Client: The target is a transposase from Clostridia, possibly a single domain of it: MRIWGKVIKNNKIIKDEVVISDGEGSYQDNLKLCIKELCYKLDISKPYWLPPNVKEYNRRRKTTFNENHFIDEIDFDKFIIEEISSEEN

The starting binder is: RKKRRREILLKLPAATKEAAKEVGFSDLKEDIYFAQIYLAGGDPKDPKAIELAKKVTDIYNKLEKEAEQ

This is the structural model for those sequences.
């Protein structure tokens, strides 16, 4: 699984990373690991997933987090994750 | 409107910890932020994590209803 994480401020990508997890766990275990690594590499707090995020991700393999998803105050506008690569079908 | 969404968010970690104890979900720290992630993907498989995620969905919906005024 390959996940692209983008941090957006003023409609610009100010930093981004691509992370890969091919562990033996479930899809959800690998997705969680990818997001943890993205937050570590991007030096941001972990977003709290809300039910709308799950619905959006299940439809598009992509979801957006904003200040309403972070326990701590953030200095950026959005964090966007998207699964990318060959298994898009 | 305003900050109500954020106030809901700030209550969810504690409620999620309580729900995890009820379900017997062992990893509270990291999974609290990702409780809903176990409903992500086409075929969720961990029964305890799915039950936790459903409980958190119910808690979120209740808090949202209380915030509507």
């Amino acid at each position: 699984m390959r996940i692209w994480g983008k941090v957006i401020k003023n409609n610009k990508i100010i930093k981004d990373e691509v992370v890969i997890s091919d562990g033996e766990g479930s899809y959800q275990d690998n997705l969680k690991l990818c997001i943890k690594e993205l937050c570590y590499k991007l030096d941001i707090s972990k977003p709290y997933w809300l039910p709308p995020n799950v619905k959006e991700y299940n439809r598009r393999r992509k979801t957006t987090f904003n200040e309403n998803h972070f326990i701590d105050e953030i200095d950026f506008d959005k964090f966007i994750i998207e699964e990318i690569s060959s298994e898009e079908n | 409107r305003k900050k109500r969404r954020r106030e809901i968010l700030l209550k969810l970690p504690a409620a999620t910890k309580e729900a995890a104890k009820e379900v017997g979900f062992s990893d509270l720290k990291e999974d609290i932020y990702f409780a809903q992630i176990y409903l992500a993907g086409g075929d969720p498989k961990d029964p305890k994590a799915i039950e936790l995620a459903k409980k958190v969905t119910d808690i979120y919906n209740k808090l949202e209803k209380e915030a509507e005024q």

Consultant: All the structures and binding effects I describe are predictions, not measurements.

Client: Are Ile37→Leu, Gly41→Ser and Pro44→Ser predicted to make the binder stick better?

Consultant: No, predicted binding worsens, so the starting design stays. Binder Ile37 originally rests against target Leu31, Lys32 and Trp49, the backbone of loop residue Gly41 hydrogen-bonds to target Asn58, and Pro44 grazes target Gln28. The mutant has no reliable modelled placement, leaving the cause unclear.

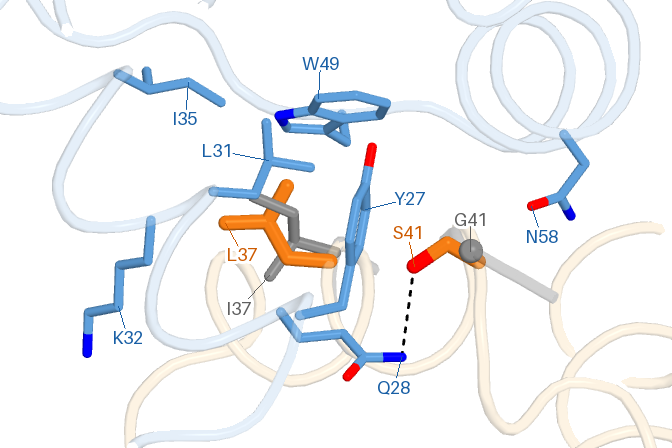
Ile37→Leu and Gly41→Ser near target Leu31, Lys32, Trp49 and Asn58, with old side chains gray, new ones orange and target residues blue. The close-ups each come from a single predicted structure, whose polar contacts are dashed; the text follows the consensus of the predictions, so the two can differ.

Client: Would one anticipate weaker predicted binding from Pro13→Arg with Tyr33→Gln?

Consultant: No, better binding is predicted, and this becomes the running best. Arg13 touches target Tyr48 and Ile71, as proline does. Gln33 keeps the backbone hydrogen bond to target Trp49 but trades target Lys46 and Ile71 for Pro47 and Tyr48. Binder Ala40 gains contact with that tryptophan, while binder Arg6 and Thr16 lose hydrogen bonds. Removing proline may steady the first helix, though neither change is isolated.

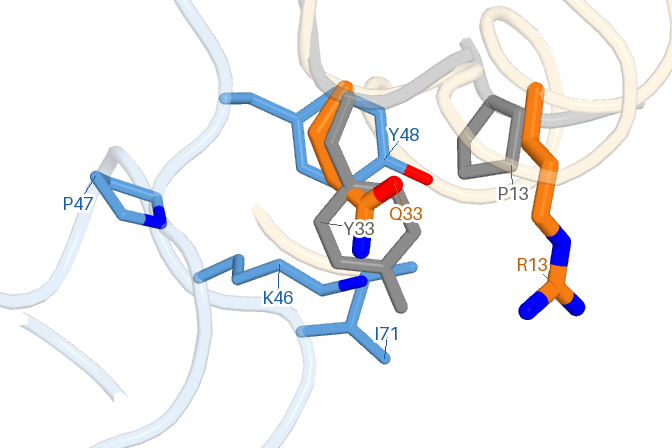
Tyr33→Gln and Pro13→Arg with target Lys46, Pro47, Tyr48 and Ile71.

Client: Is the Lys2→Tyr, Gln33→Phe, Ile37→Tyr mutant worse than the running best?

Consultant: Yes, far worse in the predictions. Tyr2 meets target Glu73, but Phe33 loses the backbone bond to target Trp49, and Tyr37 leaves the target's Leu31, Lys32 and Trp49 for Gln28. The larger ring at 37 may not fit isoleucine's space.

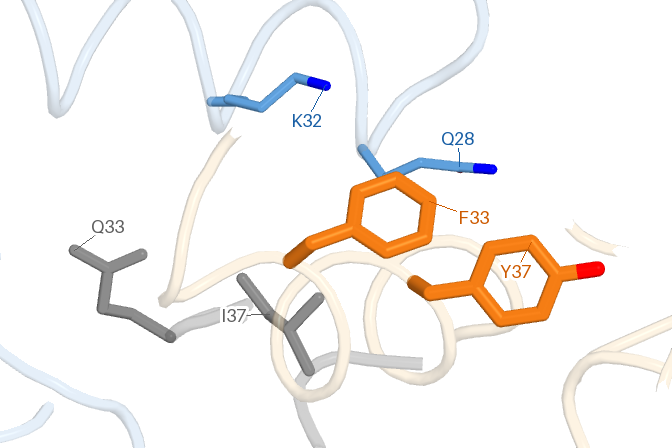
Ile37→Tyr and Gln33→Phe near target Gln28 and Lys32, with the old binder overlaid on the new pose.

Client: Do Arg5→Ala, Arg6→Lys and Thr57→Val improve predicted binding?

Consultant: No, computed binding is much worse, with no dependable pose. In the running best, Arg5 touches target Asn68, Arg6 hydrogen-bonds to target Ile71's backbone, and Thr57 meets target Pro51. Losing both arginines may loosen the first helix's hold.

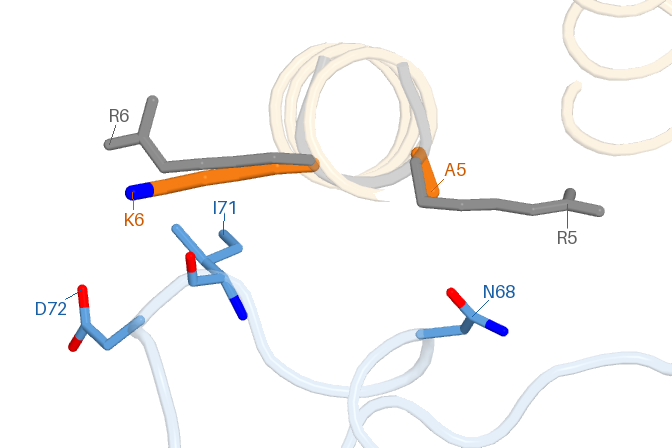
Arg6→Lys and Arg5→Ala, overlaid on the earlier pose, near target Asn68, Ile71 and Asp72.

Client: Are Lys3→Glu, Leu9→Ile and Ile37→Ala expected to weaken binding?

Consultant: Yes, predicted binding is far weaker, and the mutant cannot be placed confidently. Lys3 has no steady contact to lose, but Leu9 nestles against target Tyr48, His69, Phe70 and Ile71. Reshaping it while shortening Ile37 plausibly disturbs two hydrophobic patches at once.

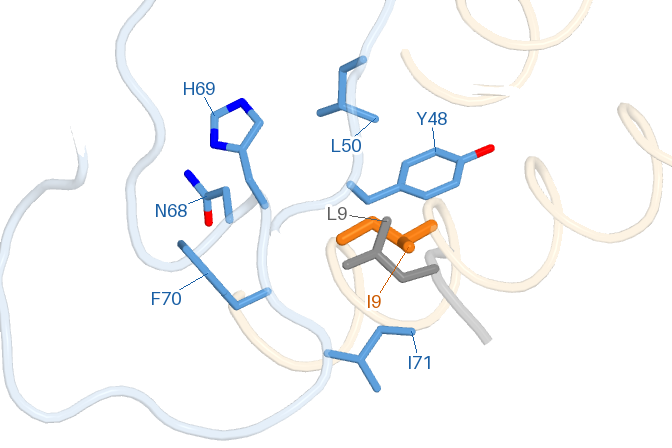
Leu9→Ile among target Tyr48, His69, Phe70 and Ile71.

Client: Is Gln33→Tyr with Gln36→Arg worse than the running best?

Consultant: Yes, it is predicted to be worse. Tyr33 adds contact with target Lys46, which also forms a salt bridge with binder Glu30. Arg36, in the second helix, bonds to target Trp49's backbone, but binder positions 36 and 40 stop packing against that residue. The lost packing may outweigh the polar gains.

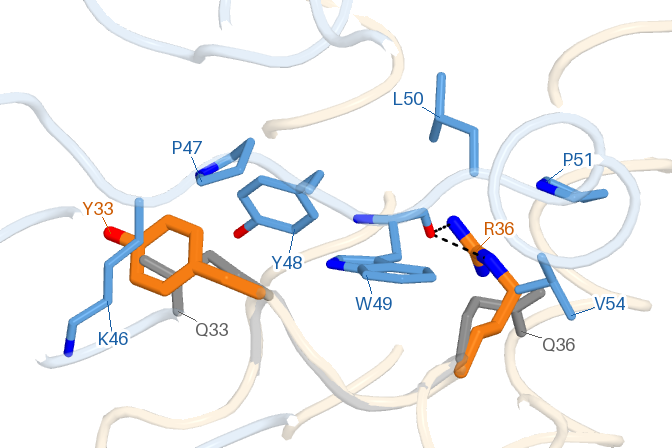
Gln36→Arg and Gln33→Tyr along target Lys46 through Pro51.

Client: Are Gln36→Phe and Ile37→Leu expected to make it stick better?

Consultant: No, modelled binding declines. Phe36 retains glutamine's target partners, Trp49, Leu50 and Pro51, while Leu37 keeps isoleucine's and adds target Gln28. Binder Thr57 loses target Pro51, but the contacts don't clearly explain the decline.

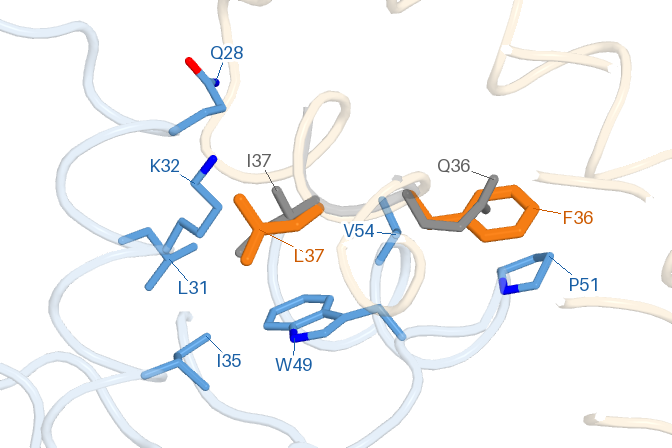
Ile37→Leu and Gln36→Phe near target Gln28, Leu31, Lys32, Trp49 and Pro51.

Client: Would one anticipate poorer modelled binding with Asp31→Ser and Ile37→Pro?

Consultant: Yes, much poorer binding is predicted, without a trustworthy pose. Serine cannot replace loop residue Asp31's salt bridges to target Lys32 and Lys36, and proline may distort the binder's second helix.

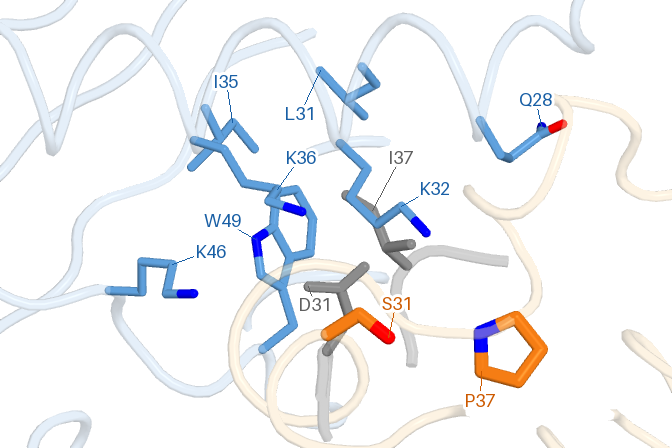
Ile37→Pro and Asp31→Ser, overlaid on the earlier pose, near target Lys32, Lys36 and Trp49.

Client: Is the Lys2→Arg, Ala40→Val, Thr57→Ser mutant expected to be worse at binding?

Consultant: No, it is predicted to be better and becomes the running best. Where lysine only brushes the target, Arg2 hydrogen-bonds to the backbone of target Phe70, Ile71 and Asp72. Val40, in a loop, keeps alanine's contacts and adds target Tyr27, Val54 and Tyr57, apparently filling a hydrophobic hollow. Ser57 nearly lets go of target Pro51, while binder Gln36 and Tyr38 gain hydrogen bonds. Arginine and valine could both contribute.

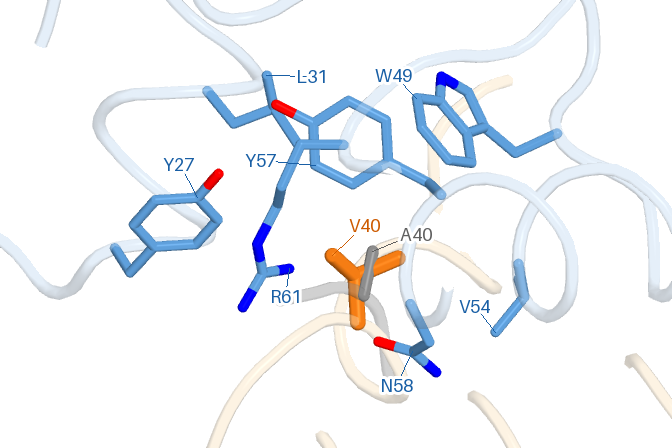
Ala40→Val among target Tyr27, Trp49, Val54 and Tyr57.

Client: Do Arg6→Ile, Gln36→His and Val40→His strengthen computed binding?

Consultant: No, predicted binding falls sharply, and the pose is uncertain. Beforehand, Arg6 lies against target Ile71, and Gln36 bonds to target Trp49's backbone. Histidine may miss that bond at 36, or be too large and polar for the hollow at 40.

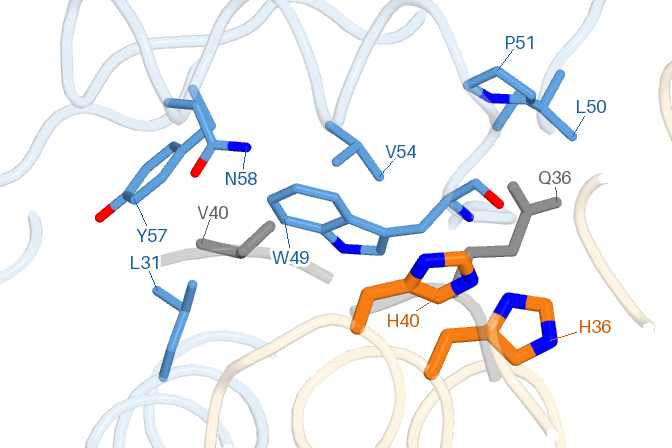
Val40→His and Gln36→His, overlaid on the earlier pose, near target Trp49, Pro51, Val54 and Tyr57.

Client: Is the Leu12→Gln, Ile37→Leu, Leu39→Ile mutant expected to bind less well?

Consultant: Yes, it is predicted to bind far less well. Gln12 gives up faint contacts with target Tyr48 and Leu50, and Ile39 exchanges a backbone hydrogen bond to target Asn58 for contact with target Val54. Leu37 keeps the same partners, but binder Tyr38 loses target Gln28, suggesting that the second helix sits differently.

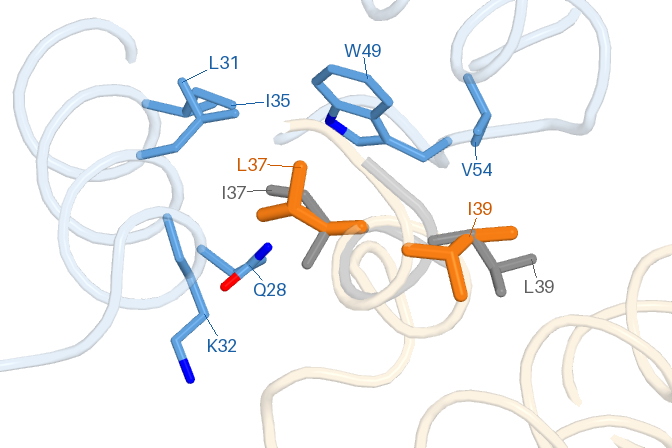
Ile37→Leu and Leu39→Ile near target Leu31, Lys32, Trp49 and Val54.

Client: Is Leu9→Ile with Glu30→Trp worse than the running best?

Consultant: Yes, by a wide predicted margin. Ile9 swaps target Phe70 for Asn68, and Trp30 loses glutamate's light touch on target Lys46. Binder Arg2 also loses its bond to target Asp72. Isoleucine branches closer to the backbone and may fit this patch poorly, though tryptophan could share the blame.

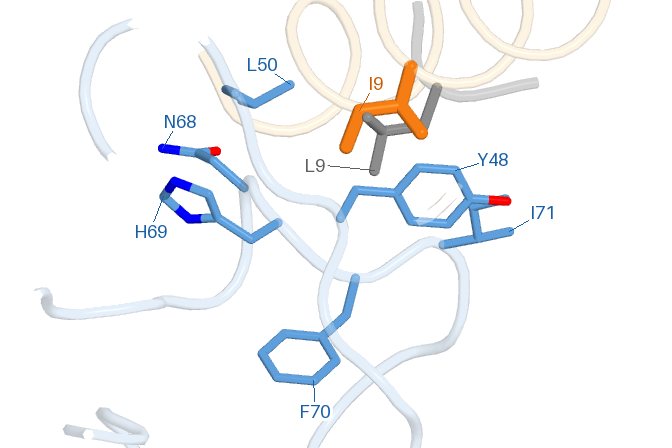
Leu9→Ile beside target Tyr48, Asn68, His69, Phe70 and Ile71.

Client: Are Leu10→Trp, Phe34→Asp and Tyr38→Gly predicted to help it stick?

Consultant: No, computed binding is far worse. Trp10 still touches target Ile71. Asp34 forms a salt bridge with target Lys46 but forfeits phenylalanine's packing against target Ile35, Lys36 and Trp49. Gly38 loses tyrosine's hydrogen bonds to target Asp29 and Lys32. The new charge pair probably cannot replace those aromatic side chains.

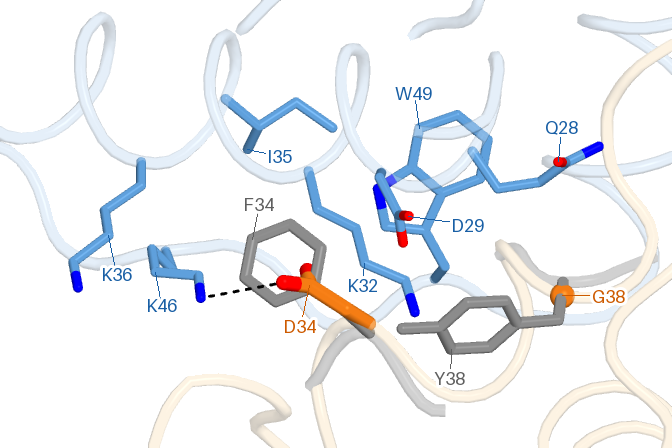
Phe34→Asp and Tyr38→Gly near target Asp29, Lys32, Ile35, Lys46 and Trp49.

Client: Would one anticipate weaker computed binding from Leu9→Thr, Ile37→Val and Gly41→Gln?

Consultant: Yes, a large drop is predicted. Thr9 bonds to target Asn68's backbone but packs only against target Tyr48, and Val37 retains only target Trp49. Gln41 loses the backbone bond to target Asn58. The smaller side chains at 9 and 37 seem to underfill their sites.

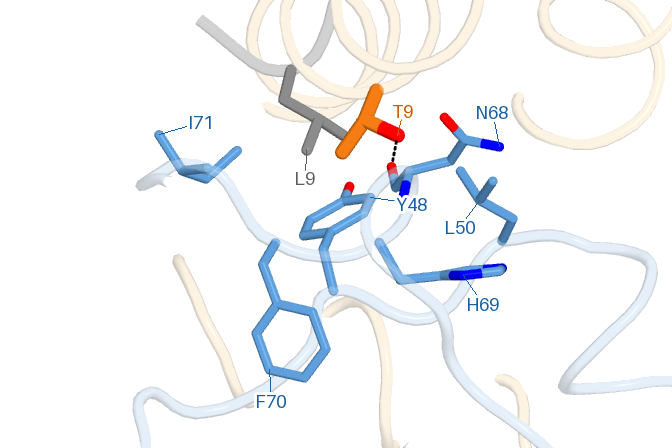
Leu9→Thr beside target Tyr48, Asn68, Phe70 and Ile71.

Client: Is the Arg1→Ser, Leu10→Lys, Glu30→Asp mutant expected to be worse at binding?

Consultant: No, it is predicted to be far better and becomes the running best. The contacts at these positions don't explain why: position 1 still has no steady partner, Lys10 touches target Ile71 as leucine does, and Asp30, like glutamate, only grazes target Lys46.

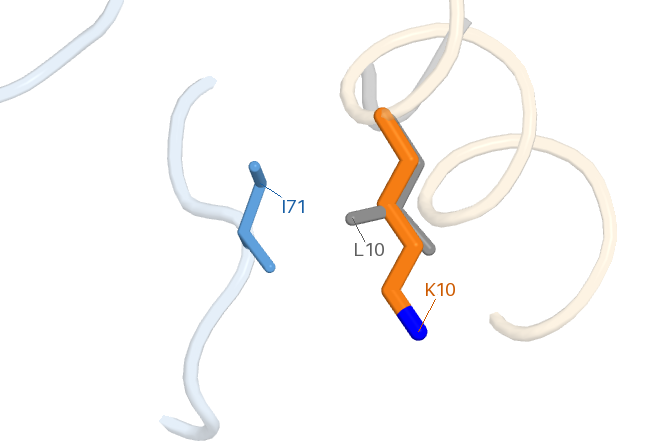
Leu10→Lys beside target Ile71.

Client: Do Arg5→Met, Gln36→Leu and Lys55→Arg improve predicted binding?

Consultant: No, modelled binding is much worse. Met5 loses arginine's salt bridge to target Glu67 and hydrogen bond to target Asn68. Leu36 loses hold of target Trp49, Leu50 and Pro51, while position 55 has no steady contact either way. Nonpolar replacements probably remove useful polar anchors.

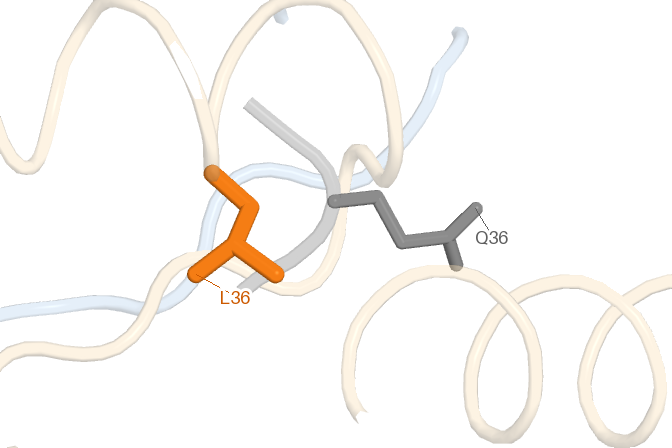
Gln36→Leu, with the old binder overlaid on the new pose and no target residue close enough to draw.

Client: Which design is best overall?

Consultant: The one carrying Arg1→Ser, Lys2→Arg, Leu10→Lys, Pro13→Arg, Glu30→Asp, Tyr33→Gln, Ala40→Val and Thr57→Ser. It has a confidently modelled interface and is predicted to bind far better than the start.

Its sequence is: SRKRRREILKKLRAATKEAAKEVGFSDLKDDIQFAQIYLVGGDPKDPKAIELAKKVSDIYNKLEKEAEQ

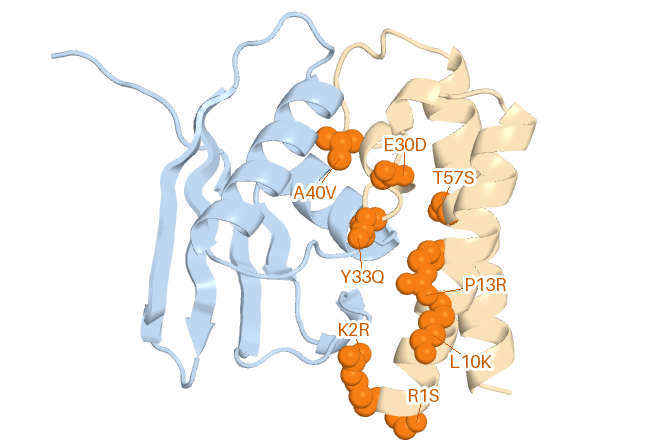
The final complex, with the target pale blue, the binder pale orange and side chains that differ from the start as orange spheres.

Client: What does this target want from a binder?

Consultant: The predictions favor two hydrophobic anchors with polar support, though the changes come in groups, so individual preferences are inferred. In the first, binder Leu9 sits against target Tyr48 and His69 through Ile71, while arginines at 2 and 5 reach nearby backbone and acidic groups.

The second surrounds target Trp49. Here the predictions favor a binder with aromatic Phe34, snug Ile37 and compact, hydrophobic Val40, with Gln33 and Gln36 bonding to the tryptophan's backbone. Acidic Asp31 pairs with the target's lysines, Tyr38 bonds to target Asp29 and Lys32, and the backbones of Leu39 and Gly41 hold target Asn58.

They disfavor mutants that put isoleucine or threonine at binder position 9, replace Gln36, Ile37 or Gly41, strip the rings from 34 and 38, or remove the charge at 5 or 31. Even swaps between leucine and isoleucine deserve caution at this interface.